# Tuning a minibinder against a Burkholderia carrier domain-containing protein

The target is a carrier domain-containing protein from Burkholderia, possibly just one domain of it: MKLDQQQIETKVRTFMVDDMVKEEVRNVAPMDQLDLDSLDQTELRIFLEEEYGVSFDEGGVISPFASIHDIVAFVLSRAPVSQ

The starting minibinder has 94 residues: QEELEEFIEKWQKRLGKIVNYFAKKLAKLDEKEEKGGDEHVRRKKRELLNEMANIIEQYPEKFEKKVEKKEEKLKEKEGEEDKKKKKKKKKKKQ

This is the structural model for those sequences.
Amino acid sequence: MKLDQQQIETKVRTFMVDDMVKEEVRNVAPMDQLDLDSLDQTELRIFLEEEYGVSFDEGGVISPFASIHDIVAFVLSRAPVSQ
Amino acid sequence: QEELEEFIEKWQKRLGKIVNYFAKKLAKLDEKEEKGGDEHVRRKKRELLNEMANIIEQYPEKFEKKVEKKEEKLKEKEGEEDKKKKKKKKKKKQ
């Protein structure tokens, strides 16, 4: 499975704008800070588990996502290659 | 109208996904507790239950706000289409 950085960014941005109704994310730069609360963080984690097969069960506290770049980097580093 | 109903249905289903997400994590901590759980495992369970409770408590207000925002966006689209229809009807009457 090949994952492209821009493809991930587009899917994440679309999810946040359309499904989470965060219109401000439409034009946010990838490095800019996002204003995400606990529900936003949980929704993103569920989306990423479903879309990319990443896991948040690694036993440690995972830091909240602060930017689109953080989300993309997490997916690229954690997505299973064989699945 | 149909778009709004689909959005509402999606958001209602999303709560079920959130509960399931936490249920999965709690089940894994239950497995650790059975294998010799200690205060760290019990503390993590308590933290997850608190996080879940906070999200569920906030969900109705956030749901209402999301529906209101979606409704406003749909009204803006409908208003623009109504203006186009009124312009078209004026041309036909002339």

The site combines hydrophobic target residues (Val21, Leu39, Ile46) with many acidic ones, including Asp19, Asp37, Glu43 and Glu49, and extends to a loop running from Phe56 to Ile62. The binder meets it with helices 1 and 2. All structures and outcomes here are computed predictions, not measurements.

Swaps always refer to the binder, and each design is built on the running best, initially the starting sequence.

## 1. K24R

Basically, K24R leaves predicted binding where it is. Lys24 on helix 1 has no stable partner, while arginine forms salt bridges with the target's Glu49 and Asp57. The charges match, but the new contacts bring no clear benefit, so the starting design stays.

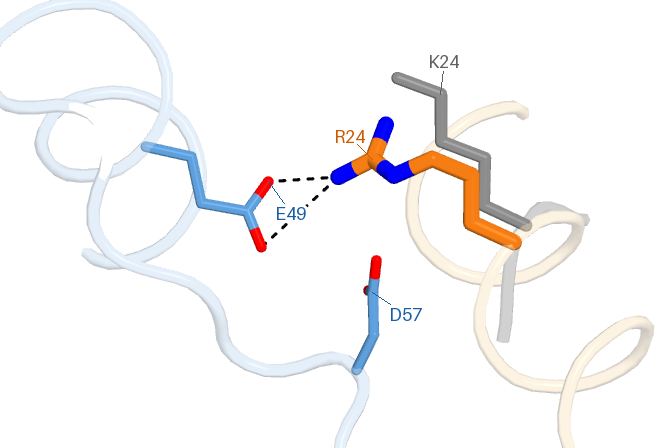
K24R near target Glu49 and Asp57, with the old side chain in gray, the new one in orange and target residues in blue. Dashes in these pictures mark polar contacts in a single prediction; only those that persist from model to model count as bonds in the text.

## 2. F7L+K66F

F7L+K66F is likely a setback for predicted binding. On helix 1, Phe7 rests against target Val21, a contact the smaller leucine loses. On helix 2, Phe66 reaches Val21 but cannot replace the hydrogen bond from Lys66 to the target's Met20 backbone. Binder Trp11 also loses its hold on target Asp19, Leu39 and Glu43. Either swap could be responsible, and neither is kept.

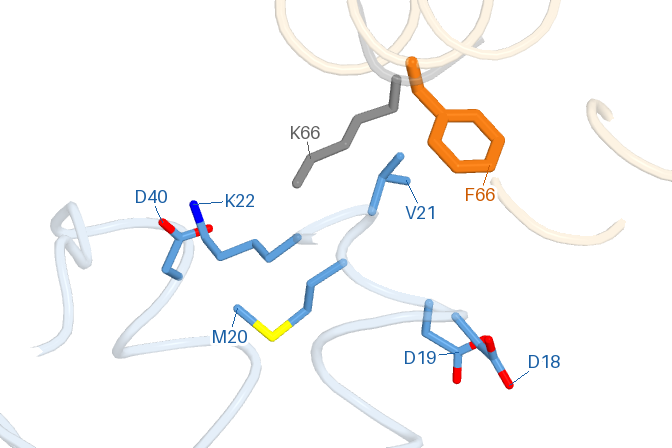
K66F with the target's Asp18 to Lys22 stretch and Asp40.

## 3. I55V

The modelled complex with I55V is likely no tighter or looser than with the running best. Ile55 on helix 2 lies against target Ser38 and Thr42, whereas valine touches Ser38 and Leu39. Both side chains are branched and hydrophobic, which may make this an even trade. Ile55 stays.

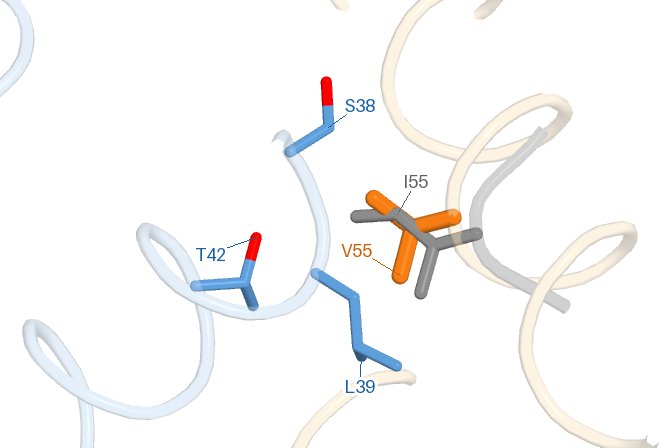
I55V beside target Ser38, Leu39 and Thr42.

## 4. K10R

K10R pushes predicted binding neither up nor down. Lysine and arginine make the same salt bridge from helix 1 to target Asp19, so either positive side chain seems to serve. Binder Trp11 slips off target Leu39 at no evident cost. Lys10 is retained.

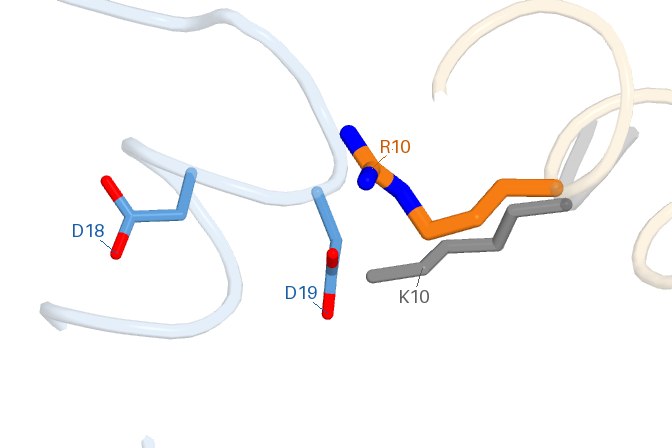
K10R beside target Asp18 and Asp19.

## 5. K24R+K44Q

K24R+K44Q is likely an improvement in predicted binding. Arg24 again pairs with target Glu49 and Asp57, while binder Lys28 loses its bridge to Asp57. On helix 2, Lys44 hydrogen-bonds to the target's Gly59 backbone; glutamine instead sits against Gly60, and binder Lys25 takes up the Gly59 bond. Binder Tyr21 also gains contact with target Phe56.

Since K24R alone is neutral, K44Q seems to matter, perhaps by leaving the loop to Lys25. Whether it needs Arg24 is untested. Both swaps are carried forward.

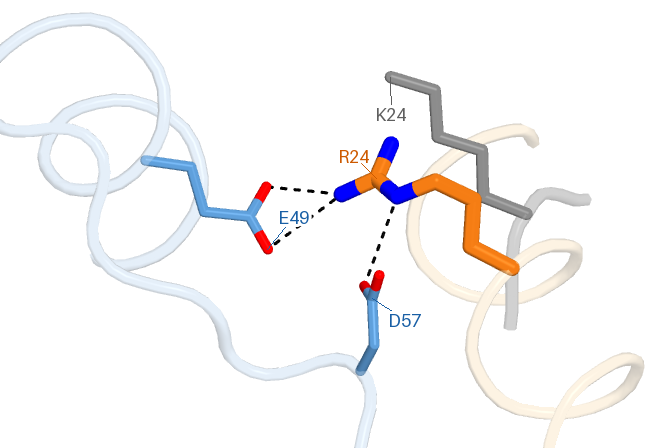
K24R with target Glu49 and Asp57.

## 6. K25Q+K62R

The modelled complex with K25Q+K62R is likely looser than with the running best. Lys25 on helix 1 hydrogen-bonds to the target backbone at Phe56, Gly59 and Gly60, whereas glutamine engages only Asp57. Binder Leu48 and Glu51 come away from target Val61, and binder Arg24 loses its Asp57 bridge.

On helix 2, Arg62 keeps lysine's contacts with target Asp37 and Leu39 and adds a bridge to Asp40. The losses cluster at the loop, which points toward K25Q without isolating it. The pair is dropped.

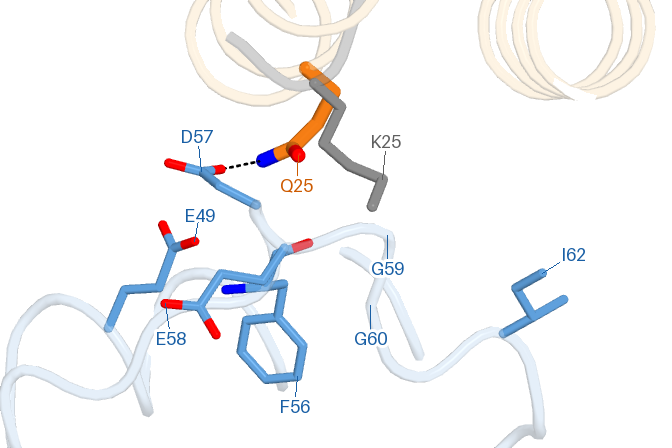
K25Q with target Glu49, Phe56 to Gly60, and Ile62.

## 7. L48A

Basically, L48A pushes predicted binding downward. Leu48 on helix 2 leans on target Gly60 and Val61, and alanine is too short to do so. Binder Lys25 also loses its bonds to the target's Phe56 and Gly59 and ends up near the positively charged target Arg45. Leucine may help hold the loop where Lys25 can use it, and it stays.

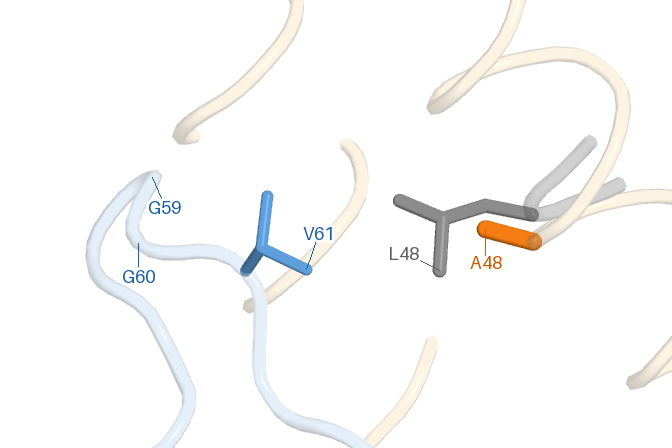
L48A beside target Gly59, Gly60 and Val61.

## 8. K66D

K66D is predicted to be a setback. Lys66 bonds to the target's Met20 backbone and forms a salt bridge with Asp40, while aspartate retains only the contact with Val21. Reversing the charge removes a possible repulsion from target Lys22, but probably costs more in lost polar contacts. Binder Trp11 loses its backbone bond to target Asp19 too. The swap is discarded.

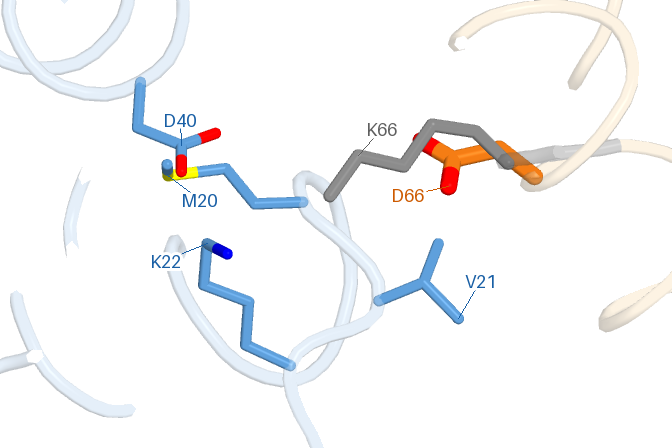
K66D among target Met20, Val21, Lys22 and Asp40.

## 9. R14Y

The modelled complex with R14Y is likely tighter than with the running best. Arg14 on helix 1 forms salt bridges with target Asp19 and Glu43. Tyrosine gives these up, lies against Glu43 and Ile46, and hydrogen-bonds to the Glu43 backbone. Binder Phe7 and Trp11 gain packing against target Asp19, and Trp11 reaches target Phe15, although binder Lys66 leaves target Met20.

An aromatic ring apparently suits this partly hydrophobic spot better than a charge, despite the nearby acids. R14Y joins the running best.

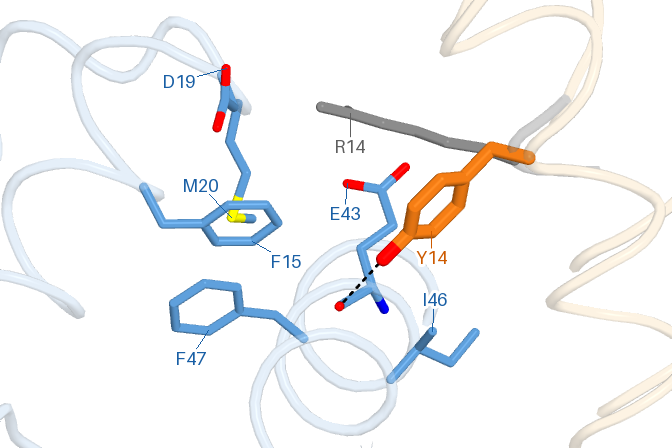
R14Y among target Phe15, Asp19, Met20, Glu43, Ile46 and Phe47.

## 10. L48A+I55V

L48A+I55V is likely a large setback for predicted binding. Ala48 loses target Val61, and binder Lys25 again gives up backbone bonds to the loop and sits near target Arg45. Val55 touches target Ser38 and Leu39, just as isoleucine now does. The changes resemble those of L48A alone and do not explain why this drop is larger. Neither swap is kept.

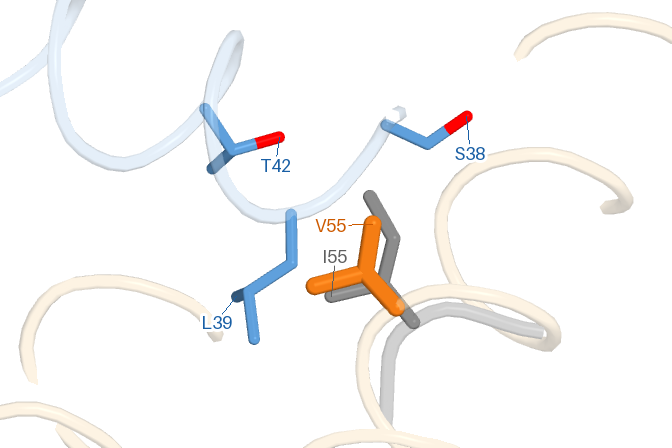
I55V with target Ser38, Leu39 and Thr42.

## 11. I18F+I55V

Basically, I18F+I55V pushes expected binding downward. Ile18 on helix 1 sits against target Thr42 and Ile46, and phenylalanine spreads onto Leu39 and Glu43 as well. Val55 keeps isoleucine's partners, while binder Leu48 loses target Val61.

I55V alone is neutral in the starting design, so the bulky ring is the likelier cause, perhaps by altering how the helices sit. Touching more of the target need not mean fitting it better. Both isoleucines stay.

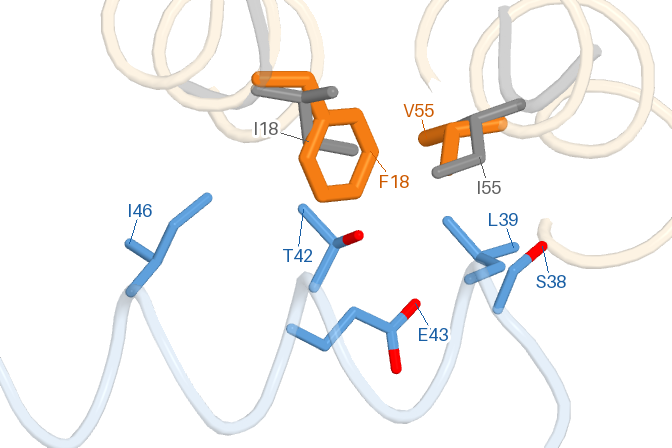
I18F+I55V with target Ser38, Leu39, Thr42, Glu43 and Ile46.

## 12. K25Q

The complex with K25Q is predicted to be looser than with the running best. Lys25 bonds to the target backbone at Phe56, Glu58, Gly59 and Gly60, and glutamine holds only Phe56. Binder Gln44, Leu48 and Glu51 also lose their packing against the loop. Lysine's charged tip can gather backbone carbonyls around it, something a neutral amide probably does less well. Lys25 remains.

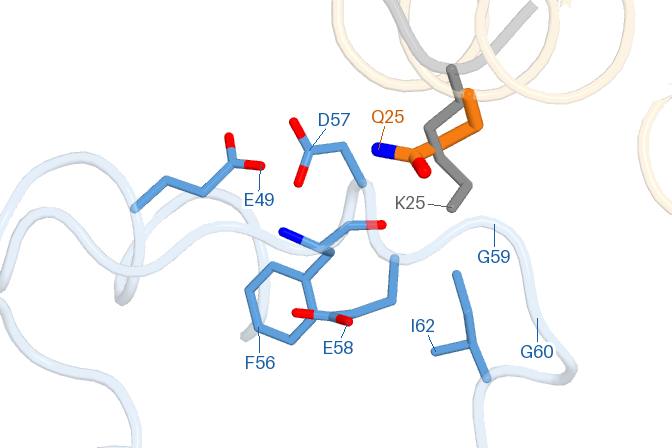
K25Q beside target Glu49 and loop residues Phe56 to Gly60 and Ile62.

## 13. F22W

F22W is likely a major setback for predicted binding. Phe22 on helix 1 only grazes target Thr42, and tryptophan makes fuller contact with it. That does not explain the drop. The larger ring might disturb packing between the binder's own helices, but this is a guess. Phe22 stays.

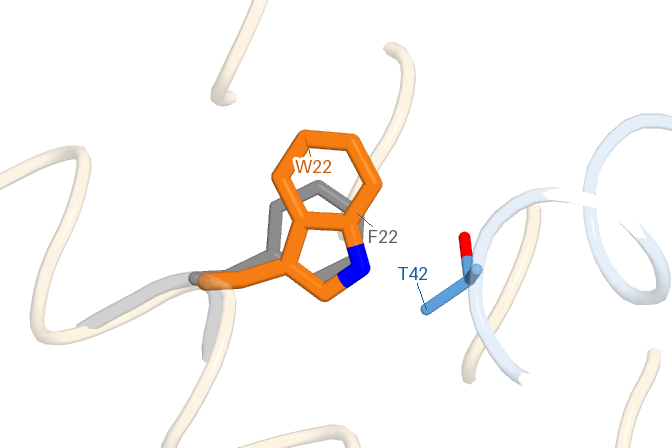
F22W next to target Thr42.

## 14. L48D

Basically, L48D pushes computed binding downward. Leucine's contact with target Val61 disappears, and aspartate finds no lasting partner. Binder Lys25 loses its bonds to target Phe56, Gly59 and Gly60 and again approaches Arg45. Because alanine behaves similarly, missing hydrophobic bulk is a simpler explanation than added charge. Leu48 is retained.

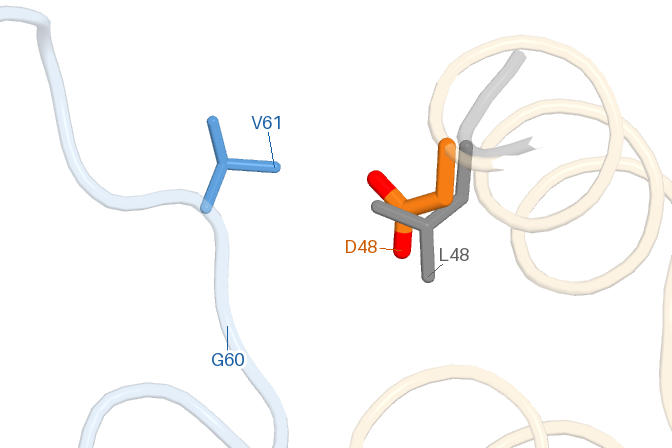
L48D next to target Gly60 and Val61.

## 15. K62R

The modelled complex with K62R is likely tighter than with the running best. Arginine preserves lysine's salt bridge to target Asp37 and its contact with Leu39, and its broad guanidinium group also reaches Asp40. Binder Tyr14 gains a backbone bond to target Phe47.

These gains apparently outweigh a nearby positive charge, target Lys22, and the loss of contact between binder Leu48 and target Val61. The result also supports K25Q as the problem in design 6. K62R is carried forward.

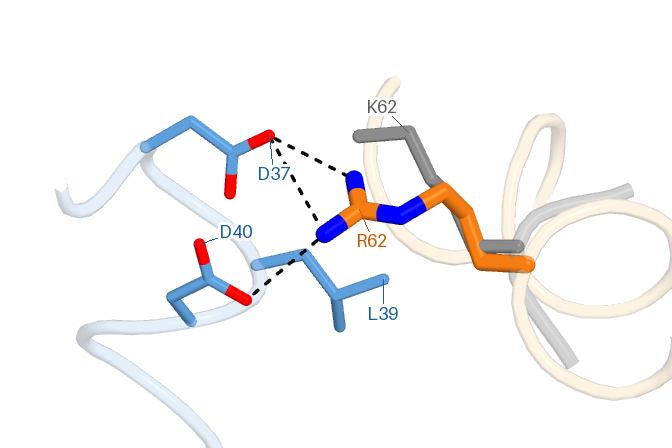
K62R with target Asp37, Leu39 and Asp40.

## 16. E51K

E51K is likely a setback for predicted binding. Glu51 on helix 2 hydrogen-bonds to target Ser38 and rests against Val61, while lysine merely brushes Ser38. Binder Lys25 also loses its bonds to target Gly59 and Gly60. Extra positive charge evidently does not help everywhere on an acidic target, and Glu51 stays.

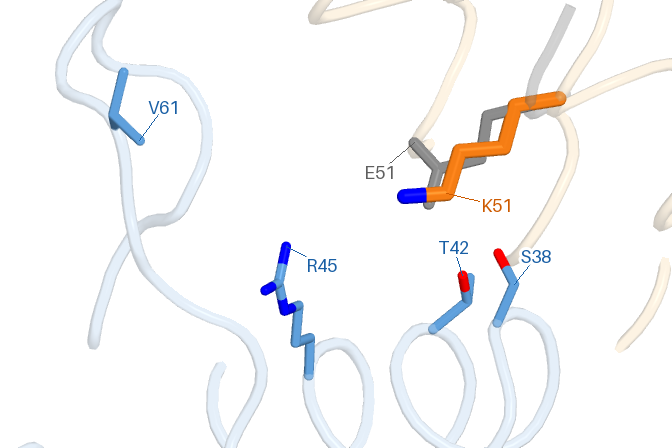
E51K among target Ser38, Thr42, Arg45 and Val61.

## What this target wants

The best overall is design 15, carrying R14Y+K24R+K44Q+K62R: QEELEEFIEKWQKYLGKIVNYFARKLAKLDEKEEKGGDEHVRRQKRELLNEMANIIEQYPERFEKKVEKKEEKLKEKEGEEDKKKKKKKKKKKQ

It is predicted to bind far better than the starting design, and its interface is modelled with confidence.

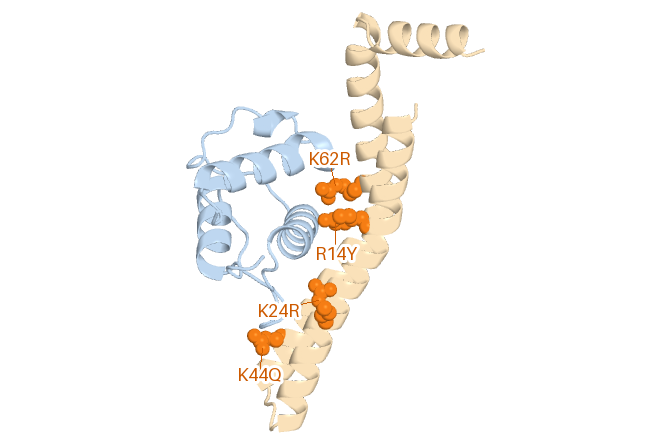
The final complex, with the target in pale blue, the binder in pale orange and side chains that differ from the start as orange spheres.

The predictions favor an aromatic and hydrophobic face on helix 1. Binder Phe7 and Trp11 cover the target around Asp19 to Val21, while Tyr14, Ile18 and Tyr21 lie along the target helix bearing Thr42, Glu43 and Ile46. Tyrosine is preferred to arginine at position 14. From helix 2, Ile55 and Tyr59 cover target Leu39.

At the target's Phe56 to Ile62 loop, they favor binder Lys25 bonding to the backbone, apparently supported by hydrophobic Leu48 and by Glu51. Every design that replaces one of these fares worse. Neutral Gln44 is favored in combination with Arg24, which reaches target Glu49 and Asp57.

Elsewhere, positive side chains fit where they have specific acidic partners: binder Arg62 with target Asp37 and Asp40, Lys66 with target Glu43 in the final model, and lysine or arginine at position 10 with target Asp19.

The predictions argue against glutamine at binder position 25, alanine or aspartate at 48, charge reversal at 51 or 66, and tryptophan at 22. F7L, K66F and I18F are also suspect, though each appears only alongside another swap.